An antibody Fv against a Methanothrix glutaredoxin-like protein

The surface this antibody covers on the glutaredoxin-like protein from Methanothrix is a patchwork of helix, strand and loop. Exposed hydrophobic side chains sit among acidic, basic and neutral polar ones, so a binder has several kinds of chemistry to match.

The target sequence: MVYRVYSTKSCPKCEQLKAALVKAGIAFENIDMGTPEALTELRINGVFTLSAPVLQEEDNFYTLEDLFSGDNLRDLAGILKG

The starting design: VH: QVQLQESGPGLVKPSETLSLTCTVSGFSVSGHDVHWVRQAPGKGLEWLGVIRPFGRTYYNTPFTSRLTISVDTSKNQFSLKLSSVTAADTAVYYCARGTGPTITHWGQGTLVTVSS VL: EIVLTQSPDFQSVTPKEKVTITCRASQSVIIVAHWYQQKPDQSPKLLIKHTSERLSGIPSRFSGSGSGTDFTLTINSLEAEDAATYYCQQKYNKYATFGQGTKLEIK

Modelled complex:
């Protein structure tokens, strides 16, 4: 199972997401969303947001709006495959 | 194994609401995207919309005012409601599980005819 | 709005021939294409995702390619069981769009 977190510097919501993944025992690669390579990868997968974080689980992408209700990270238990 | 099964009335009168249920098994309803796609007789596939984990929905532009997609997690069921139907809404309706926009598992489809 | 236009709409083909189906997007947005096969009276089946990634169990005679706005599904050495309608699909933002379909029949 491949997990990637697309993040930026000074991003509290990115840190909340990463902490939740660590607590769940989920290994992930952190990707700097500001690089041309990361933006191209997101665009190829139909993800056009410029807002971090973005969570990738294999071919499935969750944007900031999918992951958070306001400032609160949603309970990810249903989508994480440990 | 992943299974999806559409059900609902085969005949709907014009101006009424088309209502379908998709009963699923073999996956968590809270962890996957479920799409609705239709196919008019002899025509191609037309994407209607999707409900994502956490209940977020996205609808194809022509349907934004008439379409509602929902989930009942206690019944492992997804629902489609399409209001104000006309003969142009006659089609086979599919529910389908996706990994994001990639649709990997399809129901067998159910024909809905809109006729007086 | 992105429109996907497939070519041809219909083709009658001889077994063992190479068949090429094209899918062109109406906009310059660079994306990937997915390809589905639908046999008569059956649900669609995913063949290829992300332009060229063949799904497990799909015969190697199926291949996909393309970039930008132009994508191709190729069937090398067509078999009788490949008679079906083929659809390209792409995601734009959070929306899916299908091409109009290409029907292949065996001579």
């Amino acid at each position: 199972m491949v997990y990637r977190v697309y993040s930026t510097k000074s991003c509290p919501k990115c840190e909340q997401l990463k902490a939740a993944l660590v607590k769940a025992g989920i290994a992930f690669e952190n990707i700097d969303m500001g690089t041309p390579e990361a933006l191209t990868e997101l665009r190829i997968n139909g993800v056009f947001t410029l807002s971090a974080p973005v969570l990738q689980e294999e071919d499935n992408f969750y944007t900031l709006e999918d992951l958070f209700s306001g400032d609160n990270l949603r309970d990810l238990a249903g989508i994480l495959k440990g | 194994q992943v299974q999806l099964q559409e059900s609902g009335p085969g005949l709907v009168k014009p101006s009424e609401t088309l209502s379908l249920t998709c009963t699923v098994s073999g996956f968590s309803v809270s962890g996957h995207d479920v799409h609705w796609v239709r196919q008019a007789p002899g025509k191609g596939l037309e994407w209607l919309g999707v409900i994502r984990p956490f209940g977020r929905t996205y609808y194809n532009t022509p349907f934004t005012s008439r379409l509602t997609i929902s989930v009942d997690t206690s019944k492992n069921q997804f629902s489609l409601k399409l209001s104000s139907v006309t003969a142009a809404d006659t089609a086979v309706y599919y529910c389908a599980r996706g990994t994001g926009p990639t649709i990997t598992h399809w129901g067998q489809g159910t024909l809905v005819t809109v006729s007086s | 709005e992105i429109v996907l236009t497939q070519s041809p709409d219909f083709q009658s083909v001889t077994p063992k021939e190479k068949v090429t189906i094209t899918c062109r997007a109406s906009q310059s947005v660079i994306i990937v294409a997915h390809w589905y096969q639908q046999k008569p009276d059956q649900s669609p089946k995913l063949l290829i995702k992300h332009t060229s990634e063949r799904l497990s169990g799909i015969p190697s005679r199926f291949s996909g390619s393309g970039s930008g706005t132009d994508f191709t599904l190729t069937i090398n050495s067509l078999e009788a069981e490949d008679a079906a309608t083929y659809y390209c699909q792409q995601k734009y933002n959070k929306y899916a769009t299908f091409g109009q379909g290409t029907k292949l029949e065996i001579k």

Numbering runs sequentially along each chain. Binder residues carry the label VH or VL, and all others belong to the target. The structures and effects described here all come from computer prediction, not measurement. Each trial makes substitutions in the template, meaning the best design so far.

At the start, VH R52 forms a salt bridge with target D66 and hydrogen bonds to N60 and the backbone of F61, while VH F54 rests against R74, L76 and I79. VL covers target I44 and F48, and VL K49 pairs with D59.

Trial 1 substitutes K to Y at position 94 of VL, in CDR-L3, where the lysine only grazes target T63. The likely effect is that predicted binding gets stronger. The tyrosine hydrogen bonds to T63, perhaps because a rigid ring holds its polar tip steadier than a flexible lysine can. VH R52 lets go of N60 and Y62, and VH P53 of I79, but this variant still becomes the template.

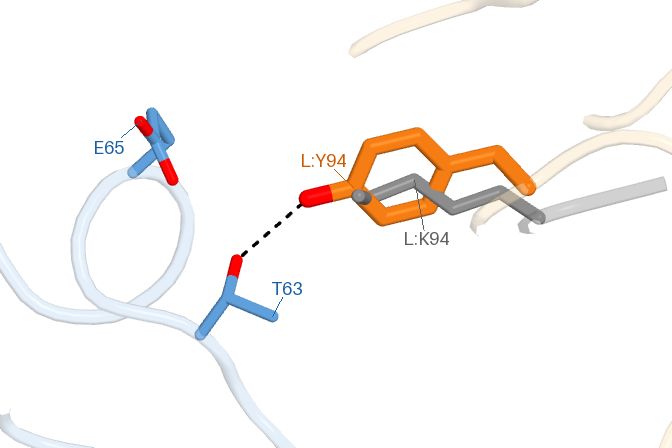
K to Y at VL position 94 beside target T63 and E65, with the old side chain in gray, the new one in orange and target residues in blue. The close-ups each come from a single predicted structure, whose polar contacts are dashed; the text counts only contacts that most of the models share.

Trial 2 combines P to A at VH position 101 with N to D at VL position 93. The CDR-H3 proline lies against target N45, while the CDR-L3 asparagine touches F48 and hydrogen bonds to the backbone at G46 and F48. The resulting complex is predicted to bind more tightly than the template's. Those contacts survive, the aspartate adds a bond to the T49 backbone, and VL Y94 gains one to E65. A carboxylate is a good partner for backbone amides, which may explain the gain, though neither substitution is tested alone. Both carry forward.

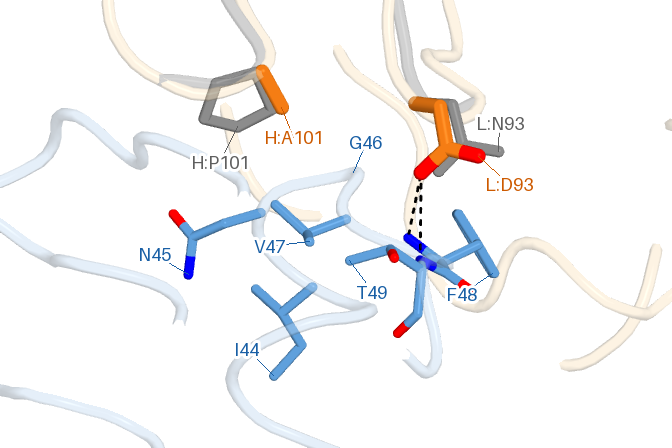
N to D at VL position 93 and P to A at VH position 101, with target residues I44 through T49.

Trial 3 makes T to S at VH position 99 and, in VL, V to D at position 29, I to V at position 30 and R to L at position 54. The threonine brushes target D59 and N60, both CDR-L1 residues lean on F48, and the arginine has no lasting contact. What follows for predicted binding is no net effect. The serine and aspartate keep the old contacts, the leucine stays clear, the shorter VL V30 leaves F48, and VL Y94 loses E65. The lost contacts seem dispensable here, and the template stays.

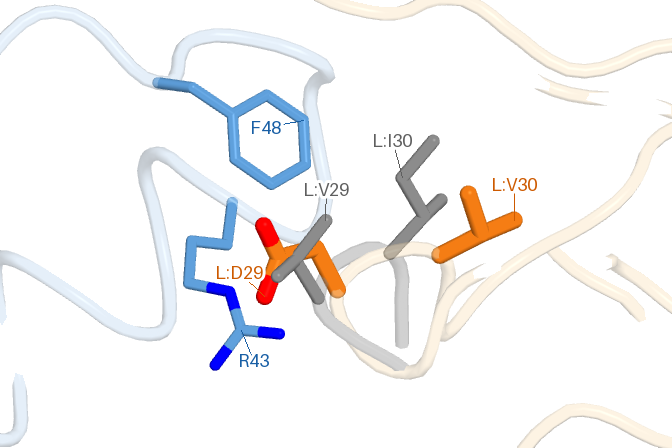
V to D at VL position 29 and I to V at VL position 30, near target R43 and F48.

Trial 4 makes H to Y at position 32, R to Y at position 52 and P to Y at position 53 in VH, plus K to Q at VL framework position 49. The histidine skims target N60, the arginine holds F61 and D66, the proline sits on Y62, and the lysine pairs with D59. Honestly, this mutant looks like a large step backward in the prediction. It cannot be placed reliably on the target, so its contacts are unknown. Removing positive partners for the aspartates while crowding CDR-H2 with rings is a plausible cause.

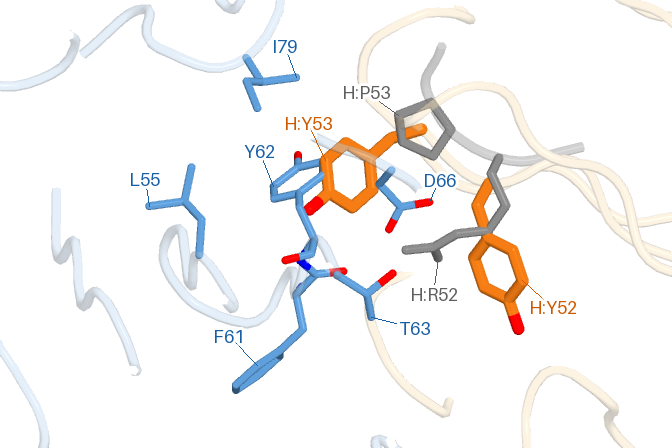
R to Y at VH position 52 and P to Y at VH position 53, laid onto the template's pose near target F61, Y62 and D66.

Trial 5 makes F to L at VH position 54, I to L at VL position 30 and K to G at VL position 49. The phenylalanine touches target D66, R74 and I79, the isoleucine touches F48, and the lysine bridges to D59. This binder is predicted to underperform the template by a wide margin. VH L54 settles against Y62, L67, L76 and I79, VL L30 moves to R43, and the glycine reaches nothing. Hydrogen bonds from VH G31 to Y62, VH Y58 to E65 and VH G100 to D59 also vanish, suggesting that new hydrophobic contact does not repay the polar losses.

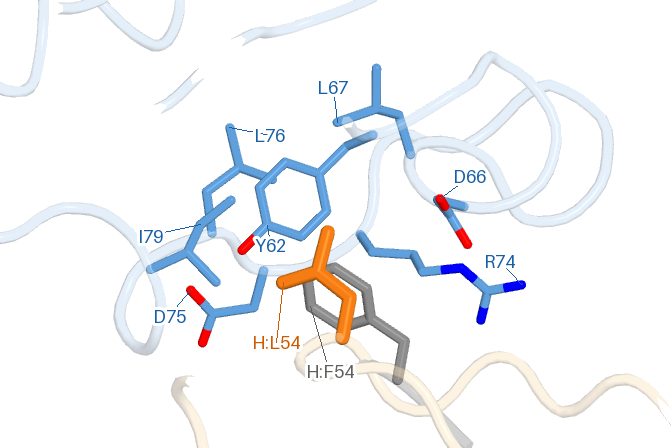
F to L at VH position 54 among target Y62, D66, L67, R74, L76 and I79.

Trial 6 makes F to R at VH position 54, G to S at VH position 100 and Y to T at VL position 94. The phenylalanine lies against target D66, R74 and I79, the glycine bonds backbone to backbone with D59, and the tyrosine bonds to T63 and E65. The expected effect is that binding gets much weaker. The serine keeps D59 and adds a bond to the F61 backbone, but the arginine sits near the like charge of R74 and the threonine falls out of contact. VH Y58 and VL D93 lose hydrogen bonds too. Repulsion and lost reach may both contribute.

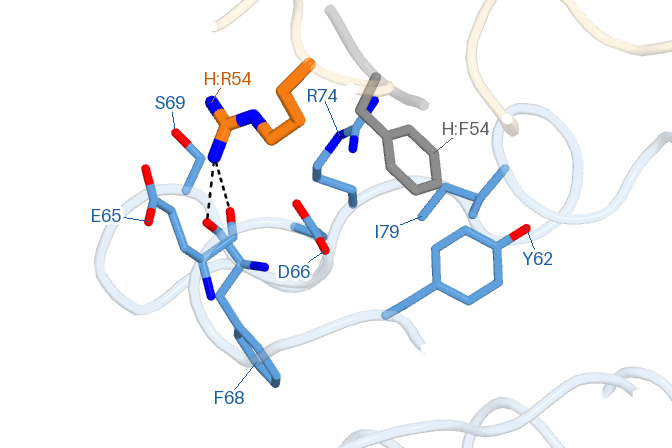
F to R at VH position 54 beside target D66, R74 and I79.

Trial 7 pairs H to Y at VH position 32, in light contact with target N60, with V to D at VL position 29, which rests on F48. The modelled complex binds about as tightly as the template's. The tyrosine finds K81, the aspartate stays on F48, and VL I31 slips off I44. Both substituted positions appear tolerant, and the template is unchanged.

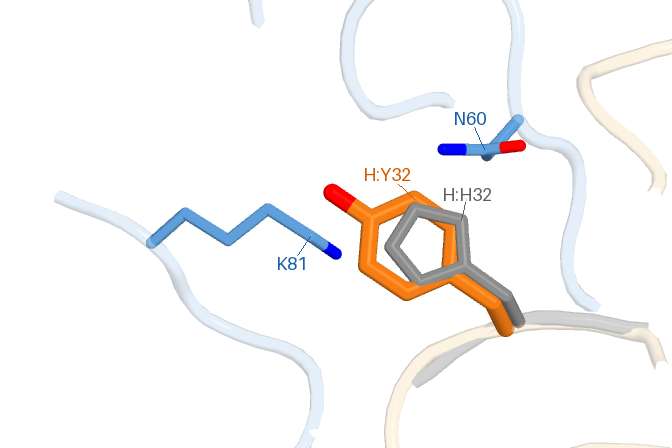
H to Y at VH position 32, with target N60 and K81.

Trial 8 makes S to Q at VH position 30, V to L at VL position 32 and Y to L at VL position 94. The serine grazes target G78 and I79, the valine meets I44, and the tyrosine bonds to T63 and E65. What follows for computed binding is impairment. The glutamine remains marginal, and VL L32 spreads across I44, N45, G46 and F48, but VL L94 makes no stable contact. VH Y58, VH A101 and VL H50 also lose contacts. As in trial 6, losing the tyrosine's hydroxyl is a reasonable suspect.

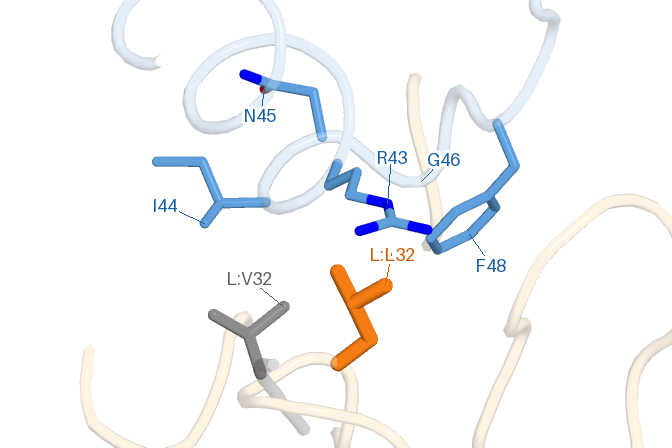
V to L at VL position 32 beside target I44, N45, G46 and F48.

Trial 9 makes R to Y at position 52 and P to S at position 53 of VH. The arginine engages target D66 and the F61 backbone, and the proline lies on Y62. Honestly, the prediction makes this mutant look like a major step backward. Both new residues make only glancing contact. VH R56 picks up a salt bridge to D66, which suggests that a nearby positive charge alone cannot replace the original pair.

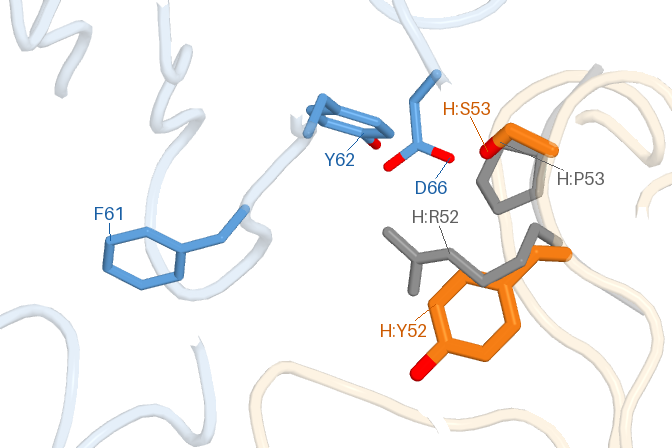
R to Y at VH position 52 and P to S at VH position 53, with target F61, Y62 and D66.

Trial 10 makes R to H at VH position 52, Y to R at VH position 58 and D to L at VL position 93. The old residues hold, respectively, target F61 and D66, E65, and the backbone of G46, F48 and T49. This binder is expected to underperform the template badly. No trustworthy arrangement of the complex emerges. Histidine is shorter than arginine and mostly uncharged, and a leucine side chain cannot hydrogen bond, so several polar anchors probably fail together.

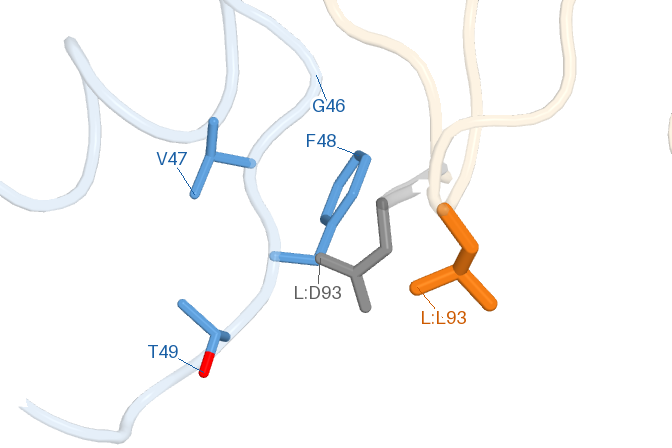
D to L at VL position 93, with target G46, V47, F48 and T49.

Trial 11 makes S to H at position 28, P to L at position 53 and A to N at position 101 in VH, plus D to M at VL position 93. The serine skims target G78, the proline touches Y62, the alanine touches N45, and the aspartate grips the loop from G46 to T49. The likely effect is much weaker predicted binding. All the new VH residues gain contact, including asparagine bonds to the I44 and N45 backbone, but the methionine hardly reaches the loop. VH R52 also loses F61, VH F54 loses I79 and VH Y58 loses E65. Added contacts apparently cannot offset the disturbed anchors.

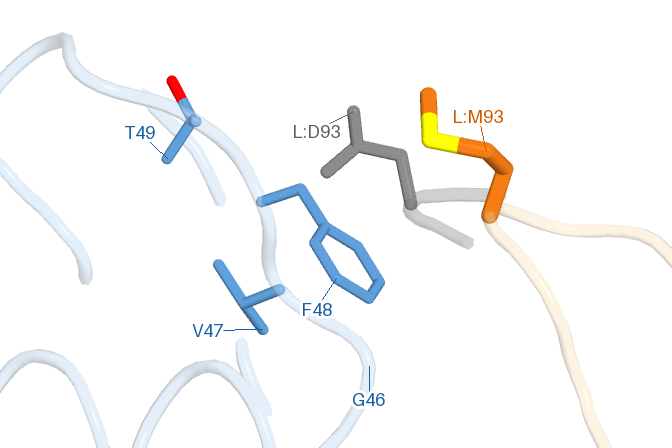
D to M at VL position 93 beside the target loop from G46 to T49.

Trial 12 makes I to L at VH position 103, V to D at VL position 29 and I to F at VL position 31. The first has no regular target contact, the second touches F48, and the third touches I44. This complex is predicted to bind more tightly than the template's. The phenylalanine lies across T40, R43 and I44, while the leucine stays clear and the aspartate only brushes F48. Broader coverage of the helix by the ring is the likeliest explanation, though it is not isolated. All three enter the template.

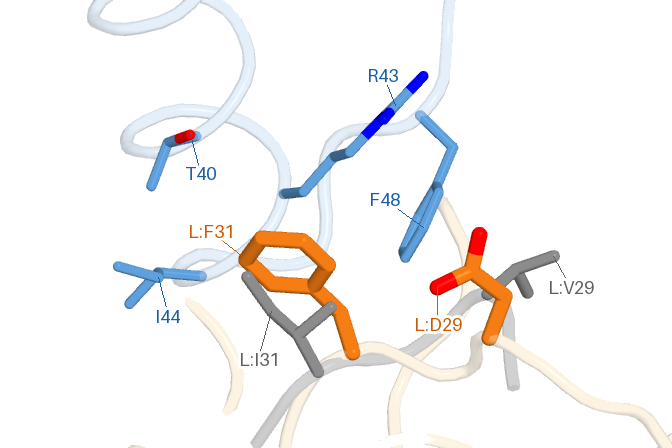
I to F at VL position 31 and V to D at VL position 29, with target T40, R43, I44 and F48.

Trial 13 changes VH by G to Y at position 31, D to A at position 33, G to Q at position 98 and T to A at position 99. VH G31 bonds to target Y62 through its backbone, the aspartate has no steady partner, and the two CDR-H3 residues graze N60, the threonine also D59. What follows for predicted binding is enhancement. The tyrosine keeps the backbone bond and adds packing against G78 and I79, while contacts at the other three positions are unchanged. VL K91 gains a bond to the G46 backbone, and VH R56 eases off E65. The new ring may help, as may shedding a negative charge when facing a partly acidic surface. All four carry forward.

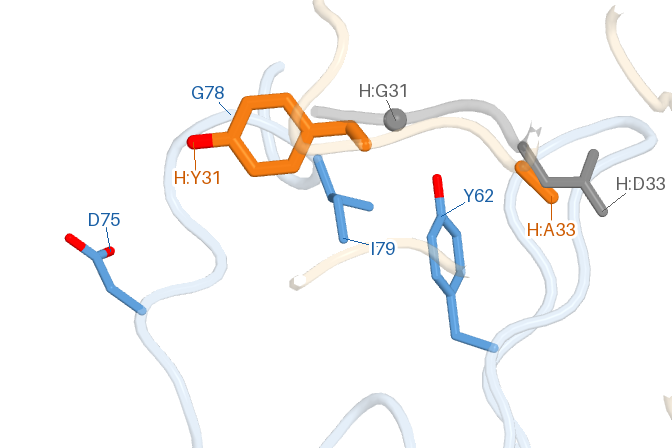
G to Y at VH position 31 and D to A at VH position 33, with target Y62, G78 and I79.

Trial 14 makes R to L at VH position 56, which just reaches target E65, and K to H at VL position 91, which bonds to the G46 backbone. Honestly, the modelled mutant looks like a wash. The leucine rests on E65 and the histidine on G46, so modest packing may balance the lost hydrogen bond. The template stands.

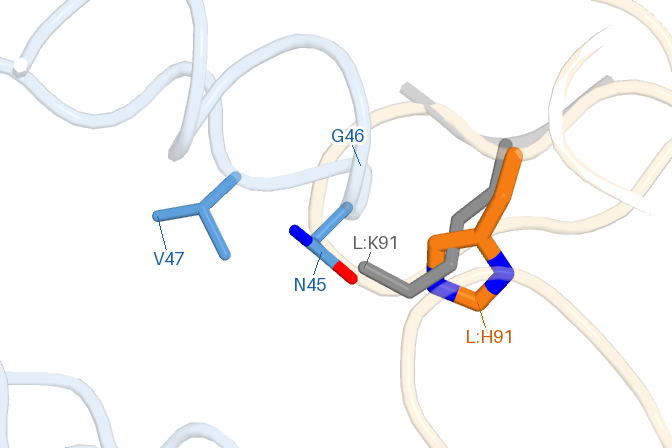
K to H at VL position 91 near target N45, G46 and V47.

Trial 15 substitutes Y to K at VL position 92, where the ring lies against target F48. This binder is predicted to match the template. The lysine also lies against F48, presumably using its hydrocarbon stem, so a ring seems optional here. The template keeps its tyrosine.

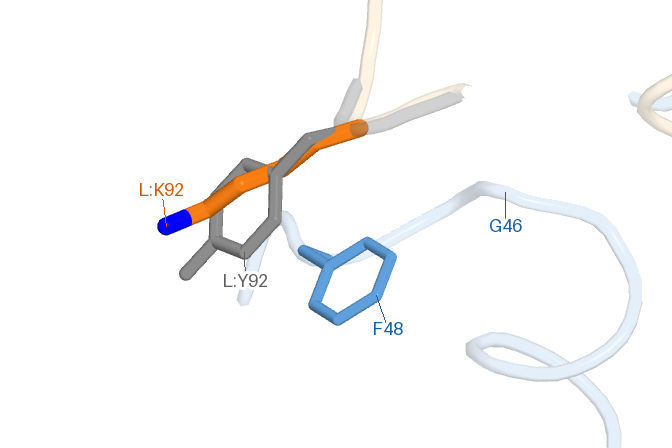
Y to K at VL position 92 beside target G46 and F48.

Trial 16 makes F to R at position 54 and Y to K at position 58 of VH. The phenylalanine nestles against target R74, L76 and I79, and the tyrosine bonds to E65. The expected effect is that binding gets far weaker. The placement is too uncertain to read contacts from. As in trial 6, an arginine may be unwelcome beside R74, though the missing tyrosine could matter as well.

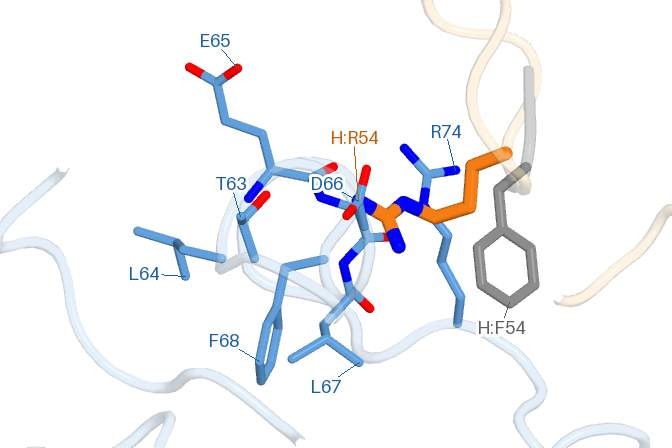
F to R at VH position 54, laid onto the template's pose near target E65, D66 and R74.

The best design is the template left by trial 13, which combines the substitutions of trials 1, 2, 12 and 13. It is predicted to bind far better than the starting design, and its interface is modelled with confidence.

Its sequence: VH: QVQLQESGPGLVKPSETLSLTCTVSGFSVSYHAVHWVRQAPGKGLEWLGVIRPFGRTYYNTPFTSRLTISVDTSKNQFSLKLSSVTAADTAVYYCARQAGATLTHWGQGTLVTVSS VL: EIVLTQSPDFQSVTPKEKVTITCRASQSDIFVAHWYQQKPDQSPKLLIKHTSERLSGIPSRFSGSGSGTDFTLTINSLEAEDAATYYCQQKYDYYATFGQGTKLEIK

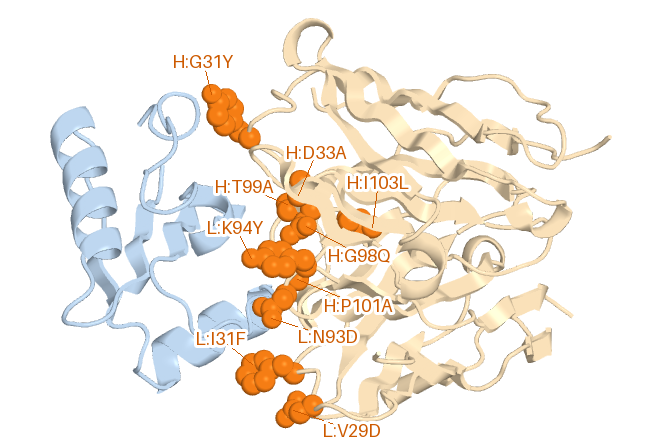
The whole final complex, with the target in pale blue, the binder in pale orange and side chains that differ from the start as orange spheres.

The predictions favor well-placed polar anchors: arginine at VH 52 for target D66 and the F61 backbone, aspartate at VL 93 for the loop from G46 to T49, and tyrosines at VL 94 and VH 58 for T63 and E65. Around these they favor proline at VH 53 against Y62, and aromatic rings at VH 31 and VH 54 near I79 and at VL 31 on the helix bearing I44. VH 32, VH 56, VL 29, VL 91 and VL 92 tolerate the alternatives tried.

They disfavor arginine at VH 54 beside target R74, and trading the polar anchors for hydrophobic or shorter side chains, even when contact grows elsewhere. Both variants lacking VL K49 also fare poorly, although its salt bridge is not among the final contacts. Most of these preferences are inferred from grouped substitutions, and tyrosine at VL 94 is the only predicted gain shown on its own.